Designing an antibody against a Brevibacterium DUF4303 protein

The target is a DUF4303 domain-containing protein from Brevibacterium, and the sequence used here may cover just one domain. The site combines its N-terminus and first helix with neighboring loop and helix residues farther along the chain.

Target sequence: MTLTATLRDSFAAGFTQLTDCHDRGEVVGYGVCSDGDAHSLYLAAHTRTARDEQIAEDPEGAVDYVWTSDEWDLPHEDDAAVDLVLAANHAVEALDISNIDARRGLVWTTVVDVMAQLVEEGFFERSPDAIRVVLVTDGVDEAAQVG

The binder is an antibody Fv with a heavy chain (HC) and a light chain (LC).

Starting design: VH: EVQLQESGPSLVKPSQTLSLTCSVTGDSVSSGNWSWIRKFPGNKLEYMGYISSYLLKFYHPSLKSRISITRDTSKNQHYLQLSSVTTEDTATYYCANSDLDYWGEGTLVTVSA VL: DIVLTQSPATLSVTPGDSVSLSCRASQSVYNLLHWYQQKSHESPRLLIKYANQLLSGIPSRFSGSGSGTDFTLSINSVETEDFGMYFCQQALDDLATFGGGTKLEIK

Backbone model:
């Protein structure tokens, strides 16, 4: 399986598991997050219930609760140690790229392309209100809404 | 111990639809990712596409308008359909898992009037 | 599209010779390059993953090297069972492309 196919299958499986206790229409955010050196990937998701509770408790933070995946509810603290994208992380670890900028570029563009492919394939159809973002967690980076 | 076996017609007329079946034993078709590959006369291999365990599909861009890959979990099979065939579609067709470490025996399909 | 060019197209040797088969990619595929063997009337068989990782059950006379655009499959002391076609395959993007193959034949 190619790098792109591995990530696509892994993200589909990981997002499905991450949100399995929720109706897909309740999900309002899907995120793929990376460390700054692109050595690991992880998923985040947000629910309407959790977002609305955050906004109700802190209306001035509403923009962050909508757009910033590190404020999102999923995974819960008890589940945070589980690697939902083990196959994707093994594939990224197998990359033999010593130049950090080249590594970040490949991983970032692959993740963005995969999220776009999942949109095209209809993976997110049952979450019509969800945003889809790719984020680097050790710095401010733009949200790439795909679709 | 995963085993794959292609079945279907060996001769198809131009403009018809080529339909092939891959029977899987030793694993569940619902938990795997399944590919079709063809080998043309002259030993050229072409990856045609796949279906994932989550029913995500990828097709070779040159085939996208006329290819369909599907599965039936109750029969433990997956399928290739290629519409509007021409003599250029004459090839040996293989089913495989998407890691390409388990392959069927292949089936020669000739497209001829 | 990533094009893989294999050379030579045909390599004629006697058993016991050592050989190297070349695969060149039109752009960097990093270490995401796999090698397959296909003997007459058989299905392709995966030999090497990620340029240099030999699969379990493959004889140690097979080895792979290279990264980026230039890759080599080496066979140390060819045996009669090794004759057949050898293909490289890029594993970077979804359009998994194969090289045109090298035929290893008896001299």
């Amino acid at each position: 399986m190619t790098l792109t196919a591995t990530l696509r299958d892994s993200f589909a499986a990981g997002f499905t598991q991450l949100t399995d206790c929720h109706d897909r229409g309740e999900v309002v955010g899907y995120g793929v997050c990376s460390d700054g050196d692109a050595h690991s990937l992880y998923l985040a998701a947000h629910t309407r219930t959790a977002r609305d509770e955050q906004i109700a408790e802190d209306p001035e933070g509403a923009v962050d609760y909508v757009w910033t995946s590190d404020e999102w509810d999923l995974p819960h603290e008890d589940d945070a140690a589980v690697d939902l994208v083990l196959a994707a992380n093994h594939a990224v670890e197998a990359l033999d790229i010593s130049n950090i900028d080249a590594r970040r570029g490949l991983v970032w563009t692959t993740v963005v392309d995969v999220m776009a492919q999942l949109v095209e394939e209809g993976f997110f159809e049952r979450s019509p209100d969800a945003i889809r973002v790719v984020l680097v967690t050790d710095g401010v980076d733009e949200a790439a809404q795909v679709g | 111990e995963v085993q794959l076996q292609e079945s279907g017609p060996s001769l198809v007329k131009p403009s018809q639809t080529l339909s092939l079946t891959c029977s899987v034993t030793g694993d569940s078709v619902s938990s795997g990712n399944w590919s079709w590959i063809r080998k043309f006369p002259g030993n050229k291999l072409e990856y045609m596409g796949y279906i994932s365990s989550y029913l995500l599909k990828f097709y070779h861009p040159s085939l996208k308008s006329r290819i369909s890959i599907t599965r039936d979990t109750s029969k433990n099979q997956h399928y290739l359909q290629l519409s509007s065939v021409t003599t250029e579609d004459t090839a040996t067709y293989y089913c495989a898992n998407s890691d390409l470490d388990y392959w069927g025996e292949g089936t020669l399909v000739t497209v001829s009037a | 599209d990533i094009v893989l060019t294999q050379s030579p197209a045909t390599l004629s040797v006697t058993p016991g010779d050592s050989v190297s088969l070349s695969c060149r990619a039109s752009q960097s595929v990093y270490n995401l390059l796999h090698w397959y063997q296909q003997k007459s009337h058989e299905s392709p068989r995966l030999l090497i993953k990620y340029a240099n990782q030999l699969l379990s059950g493959i004889p140690s006379r097979f080895s792979g090297s290279g990264s980026g655009t230039d890759f080599t499959l080496s066979i140390n002391s060819v045996e009669t069972e090794d004759f057949g076609m050898y293909f490289c395959q890029q594993a970077l993007d979804d359009l998994a492309t194969f090289g045109g193959g090298t035929k290893l034949e008896i001299k």

Numbering is sequential along each chain, and antibody residues are marked HC or LC. All structures and binding effects described here are computed, not measured. Each variant is compared with the template, the best design so far, and its substitutions carry forward only if it becomes the new template.

What happens with HC S53N + LC N31K + LC L32V?

Prediction: The effect is strongly negative. In the template, LC N31 in CDR-L1 hydrogen-bonds to the backbone of target A94 and D96, LC L32 packs against target L3 and L95, and HC S53 only grazes target D9. The variant cannot be placed reliably on the target. Lysine may be too long for those backbone bonds and valine too short for the leucine patch, but their effects cannot be separated.

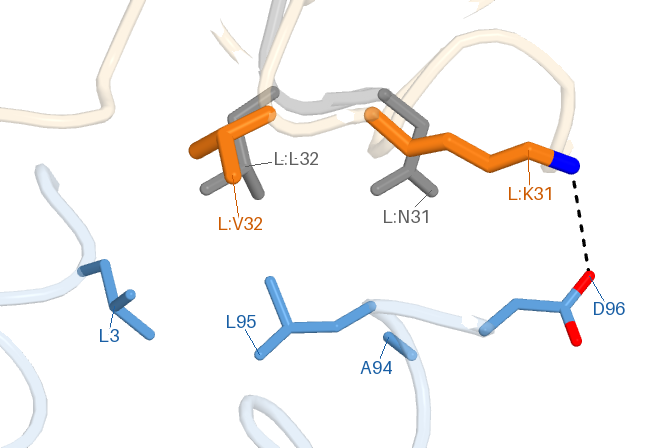
LC N31K and LC L32V near target L3, A94, L95 and D96, with old side chains in gray, new ones in orange and target residues in blue. Throughout, dashed lines are the polar contacts of just the one model drawn; only those that persist from model to model count as bonds in the text.

How does LC Y30R + LC L32I + LC L92D fare?

Prediction: This combination has a large negative effect, and no dependable binding mode emerges. All three original side chains lie on hydrophobic target residues: LC Y30 on I97 and L106, LC L32 on L3 and L95, and LC L92 on L106. Putting charges against such a surface is plausibly costly, though the isoleucine could also contribute.

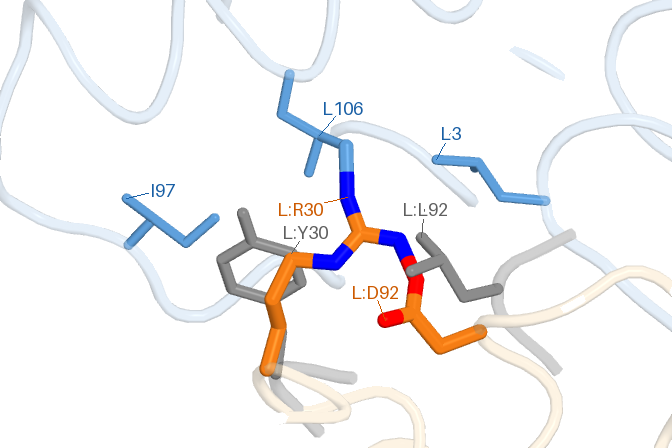
LC L92D and LC Y30R with target L3, I97 and L106.

What about HC K57T, in CDR-H2?

Prediction: The effect is negative, and the variant's position on the target is uncertain. The lysine only brushes target E121. Threonine gives up a possible long-range attraction to that glutamate, but so faint a contact does not really explain the result.

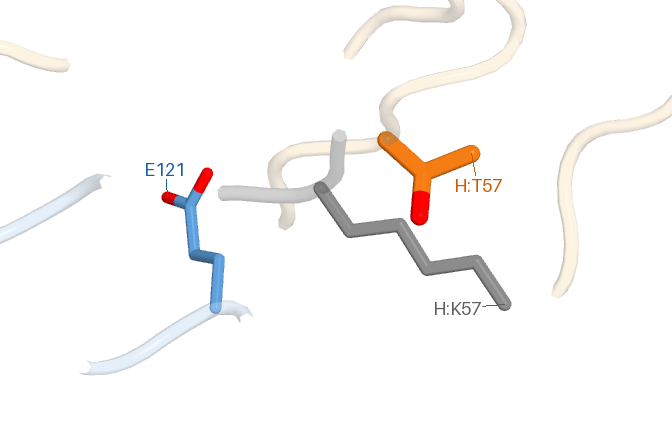
HC K57T beside target E121.

What does LC L92W do in CDR-L3?

Prediction: It is strongly negative. LC L92 hydrogen-bonds to target T4 through its backbone and rests its side chain on target L106. With tryptophan, the complex has no well-defined arrangement. The indole is hydrophobic too, but may be too bulky to fit while the backbone stays close to the target.

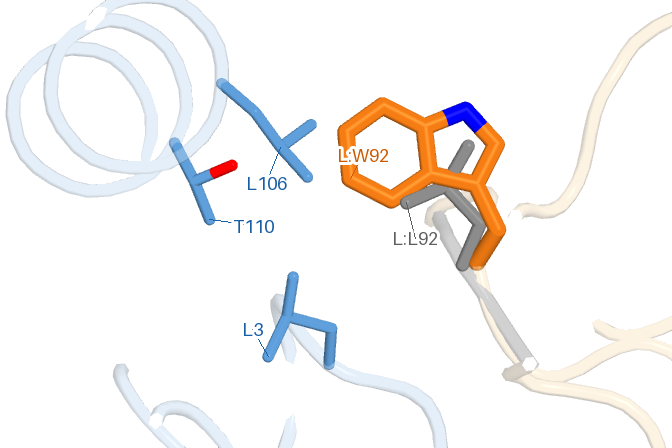
LC L92W among target L3, L106 and T110.

How do HC Y54R + HC K57R + LC A96S work together?

Prediction: The combined effect is strongly negative, with no trustworthy model of the complex. HC Y54 originally lies against A13 and T16 on the target's first helix, while HC K57 and LC A96 make only glancing contact with target E121 and T2, respectively. Losing the aromatic ring is a reasonable suspect, although it is not tested alone.

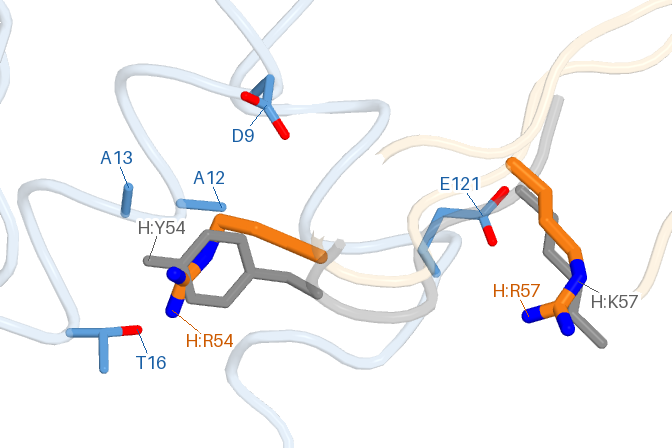
HC Y54R and HC K57R with target D9, A12, A13, T16 and E121.

What follows from HC Y50W, in CDR-H2?

Prediction: A large negative effect follows. The tyrosine sits against target A5 and hydrogen-bonds to target R8, whereas the tryptophan variant finds no convincing placement. A wider ring may crowd the face of this helix.

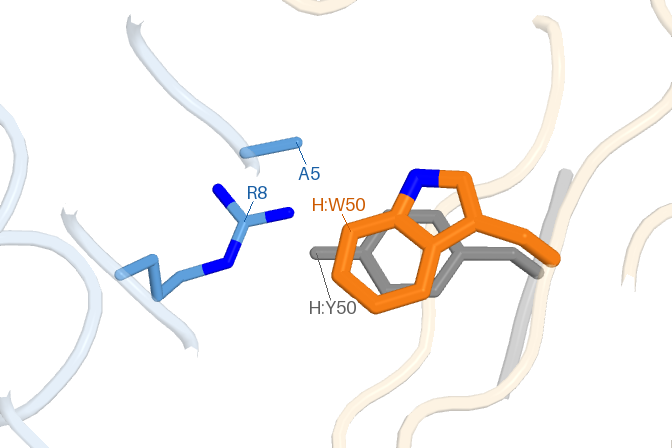
HC Y50W next to target A5 and R8.

What does LC D94T change in CDR-L3?

Prediction: The effect is strongly positive, and this variant becomes the template. The aspartate touches target T4, hydrogen-bonds to the backbone of target A5 and forms a salt bridge with target R8. Threonine gives up those polar links, packs against both T4 and A5, and hydrogen-bonds to target Q117. Its methyl and hydroxyl groups seem to suit this partly nonpolar spot better than a charge does.

The rest of the interface adjusts as well. HC S52 replaces HC N33 as a hydrogen-bond partner of target D9, the HC K57 backbone bonds to target R8, and LC A91 gains packing with target T2. LC N31 loses its bond to the backbone of target D96.

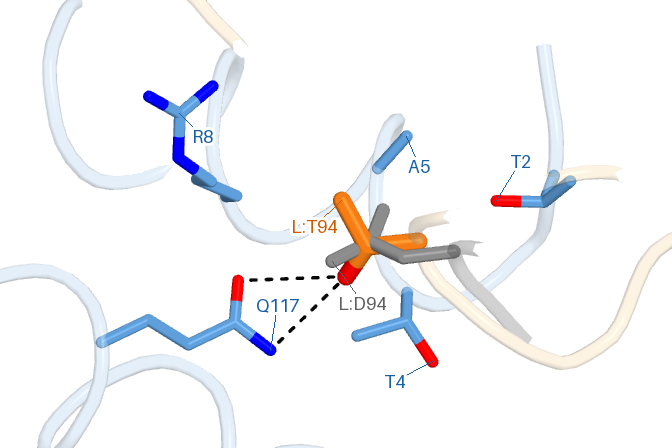
LC D94T with target T2, T4, A5, R8 and Q117.

What is the effect of HC S98Y, in CDR-H3?

Prediction: It is negative. The serine lies against target M1 and pairs with it backbone to backbone. Tyrosine reaches farther, touching target M1, A5, T6 and D9 and hydrogen-bonding to the backbone of A5 and T6. However, the backbone pairing with M1 disappears, as do M1's contacts with HC N33 and HC D99 and the bond from HC S52 to target D9. The new contacts, including some from HC Y47 and HC Y50, apparently do not make up for disturbing the hold on the N-terminus.

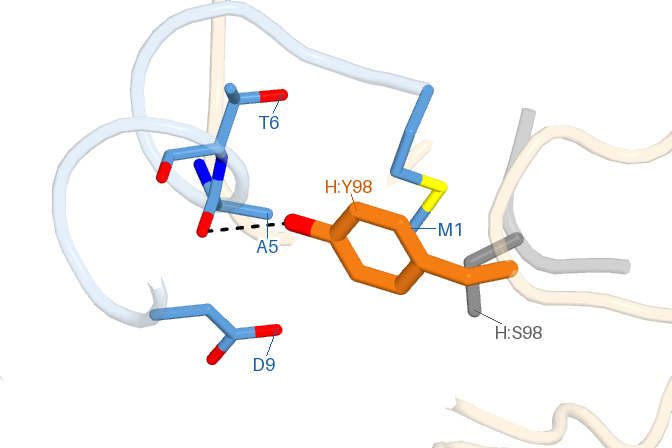
HC S98Y with target M1, A5, T6 and D9.

Where does HC S52I + HC F58E + LC N31I lead?

Prediction: It leads to a strongly negative effect and an unresolved binding mode. In the template, HC S52 hydrogen-bonds to target D9 and LC N31 to the backbone of target A94, while HC F58 hardly reaches target R8. Isoleucine side chains cannot make such bonds, which may matter, but the new glutamate could share the blame.

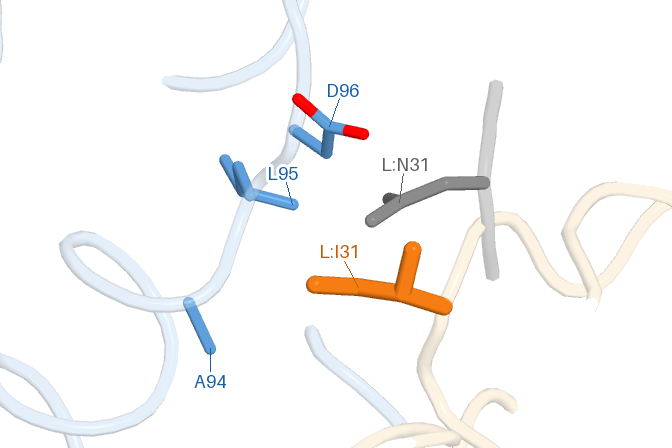
LC N31I beside target A94, L95 and D96.

And HC N33D + LC T94D + LC A96V?

Prediction: Here the effect is strongly negative, and the antibody has no reliable placement. HC N33 in CDR-H1 normally packs against target M1, and LC A96 just skims target T2. Restoring aspartate at LC 94 undoes the earlier gain and probably accounts for part of the loss. Aspartate at HC 33 might also be repelled by nearby target D9.

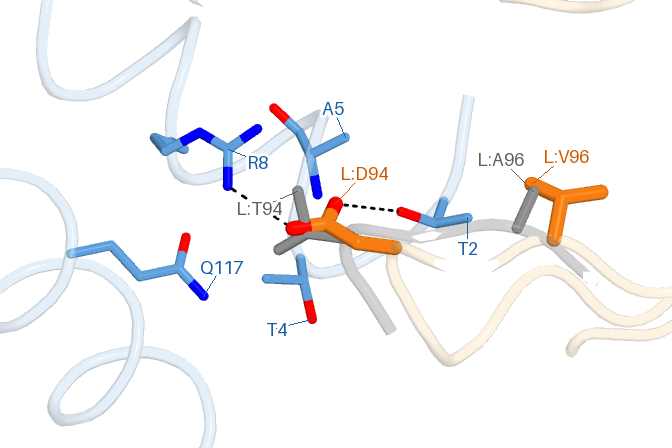
LC T94D and LC A96V with target T2, T4, A5, R8 and Q117.

What does HC Y50H do?

Prediction: The effect is essentially neutral, so the template stays. Tyrosine contacts target M1 and A5 and hydrogen-bonds to target R8. The smaller histidine keeps the M1 contact and bonds to target D9 instead, while HC S52 loses its own bond to D9. This looks like an even exchange of polar partners.

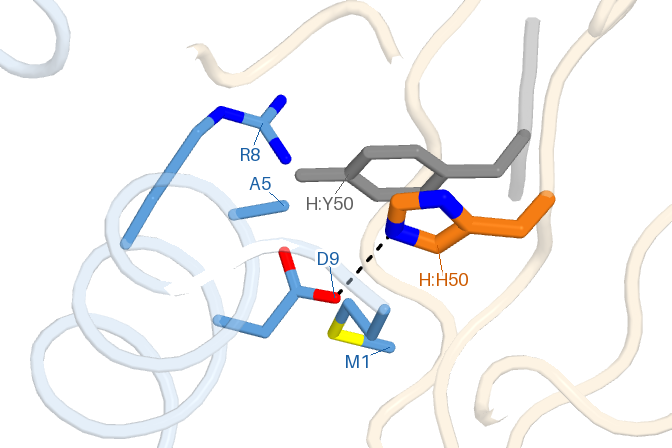
HC Y50H with target M1, A5, R8 and D9.

How about LC L92P?

Prediction: The effect is large and negative, leaving the bound arrangement in doubt. In the current template, the LC L92 backbone hydrogen-bonds to target T4, including a direct backbone pairing. Proline has no amide hydrogen and restricts the shape of the loop, either of which could disrupt that fit.

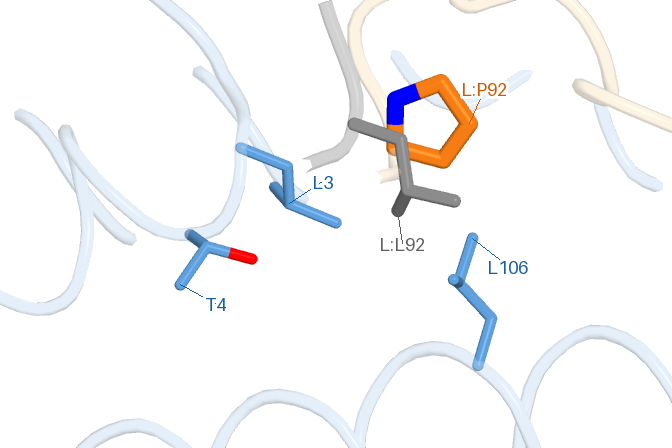
LC L92P near target L3, T4 and L106.

What happens with LC T94N?

Prediction: This substitution is strongly negative. Asparagine keeps the contact with target T4 and the hydrogen bond to target Q117, and its backbone bonds to target T2. It loses the packing against target A5, however. LC L92 no longer pairs with the backbone of target T4, and LC A91 no longer packs on target T2. Although hydrogen bonds are gained by HC N33 and LC N31, the result suggests that reaching Q117 is not enough without threonine's shape.

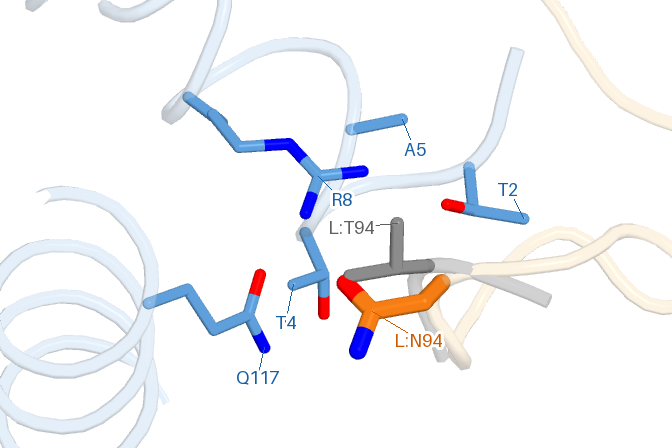
LC T94N with target T2, T4, A5, R8 and Q117.

And with LC T94S?

Prediction: The effect is strongly negative. Serine keeps the hydroxyl but makes only faint contact with target T2, T4, A5 and Q117, and LC A91 loses its packing on T2. Since serine is threonine without the methyl, that group likely both fills space against the helix and helps orient the hydroxyl.

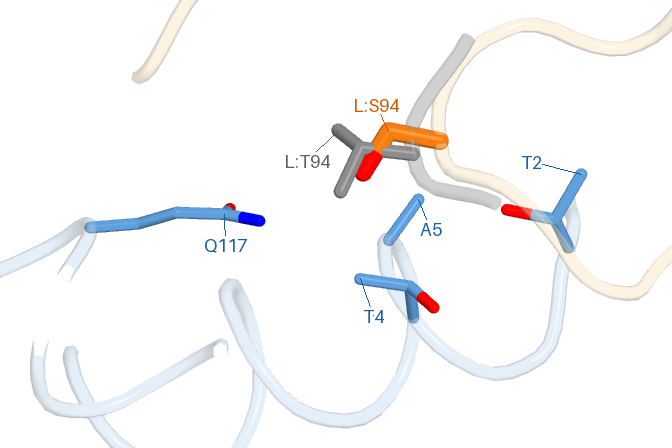
LC T94S with target T2, T4, A5 and Q117.

What comes of HC Y50H + HC L55G + LC D93T?

Prediction: The effect is positive, and all three substitutions enter the template. HC H50 trades the tyrosine's contacts with target M1, A5 and R8 for a hydrogen bond to target D9, which HC S52 again gives up. HC 55 has no lasting target contact as either leucine or glycine, and LC 93 keeps its backbone bond to target T2.

These contacts do not explain the gain. Because HC Y50H alone is neutral, the benefit presumably involves the other substitutions or the combination. Glycine might ease the CDR-H2 turn, and threonine removes a negative charge facing an acidic protein, but neither idea is tested separately.

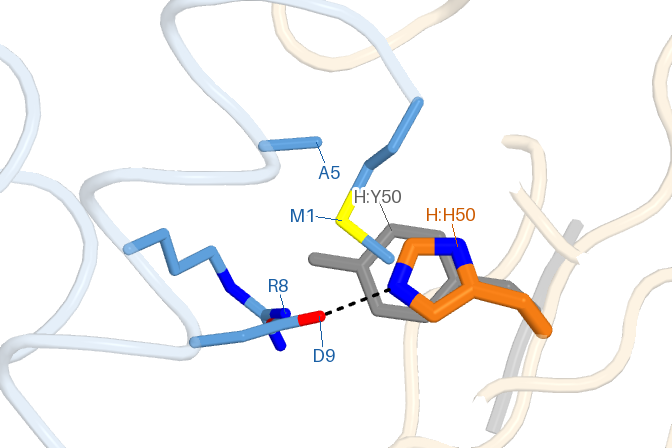
HC Y50H with target M1, A5, R8 and D9.

How does HC H50Y + HC K57T + LC T94D compare?

Prediction: Its effect is strongly negative. HC Y50 returns to target A5 and R8, while HC T57 lacks the lysine's backbone bond to R8 and only brushes target E121. LC D94 bonds to target Q117 but packs on T4 instead of A5. As with asparagine there, the LC A91 packing on target T2 and the LC L92 backbone pairing with target T4 vanish, despite new contacts elsewhere. Both HC K57T and aspartate at LC 94 are unfavorable in earlier single comparisons, so both may contribute.

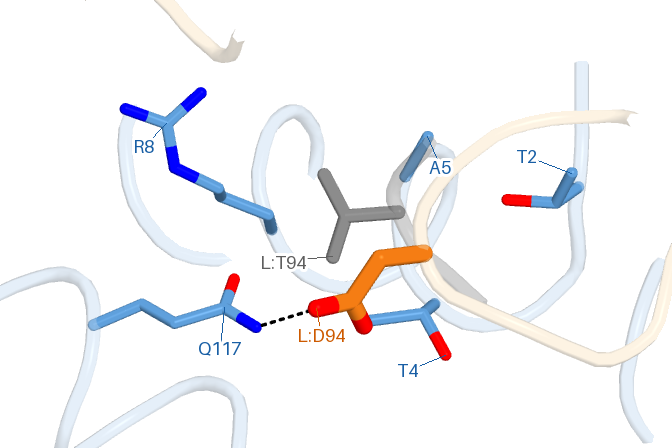
LC T94D with target T2, T4, A5, R8 and Q117.

What about HC Y54H + HC L56Y + LC Y30W?

Prediction: Together they have a strongly negative effect, and no credible bound structure results. In the template, HC Y54 rests on target A13, HC L56 on target R8 and D9, and LC Y30 on target I97 and L106. Shrinking the first side chain and enlarging the other two may spoil the fit, but no single cause can be picked out.

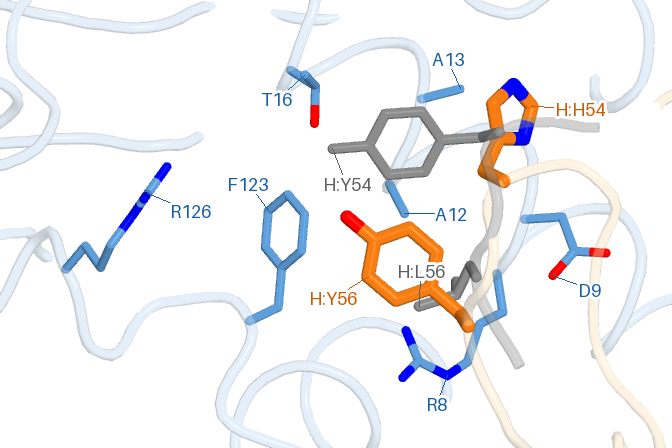
HC L56Y and HC Y54H with target R8, D9, A12, A13, T16, F123 and R126.

The best design overall carries HC Y50H + HC L55G + LC D93T + LC D94T. Its predicted advantage over the start is large, although confidence in the modelled interface is only moderate.

Final design: VH: EVQLQESGPSLVKPSQTLSLTCSVTGDSVSSGNWSWIRKFPGNKLEYMGHISSYGLKFYHPSLKSRISITRDTSKNQHYLQLSSVTTEDTATYYCANSDLDYWGEGTLVTVSA VL: DIVLTQSPATLSVTPGDSVSLSCRASQSVYNLLHWYQQKSHESPRLLIKYANQLLSGIPSRFSGSGSGTDFTLSINSVETEDFGMYFCQQALTTLATFGGGTKLEIK

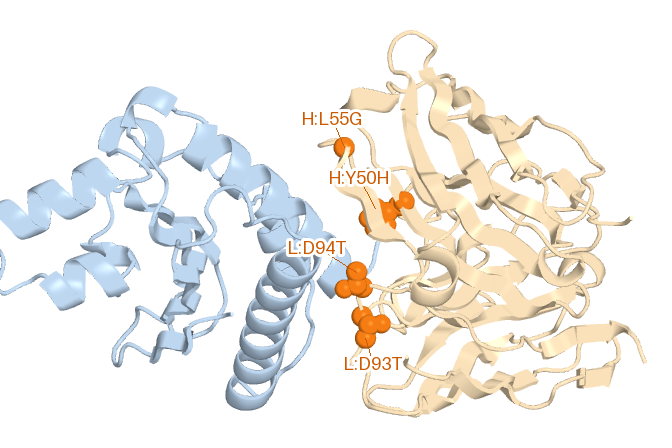
The whole final complex, with the target in pale blue, the antibody in pale orange and side chains that differ from the start as orange spheres.

The predictions favor a binder that grips the target's first few residues by their backbone. HC S98 pairs with target M1, and LC A91, L92 and T93 hold target T2 through T4. Serine is preferred to tyrosine at HC 98, and leucine to tryptophan or proline at LC 92. The clearest side-chain preference is threonine at LC 94, packing on target A5 and hydrogen-bonding to target Q117. Aspartate, asparagine and serine all do much worse there, even when aspartate offers a salt bridge.

Along the first helix, the predictions favor histidine or tyrosine at HC 50, bonding to target D9 or R8, and lysine over threonine at HC 57. The best design also keeps HC Y54 and HC L56 against that helix, and LC Y30 and LC L32 on the hydrophobic patch of target L3, L95, I97 and L106, though these positions change only in combinations. The things to avoid are tryptophan at HC 50, changes that loosen the backbone pairing at the N-terminus and, more tentatively, charges against the hydrophobic patch.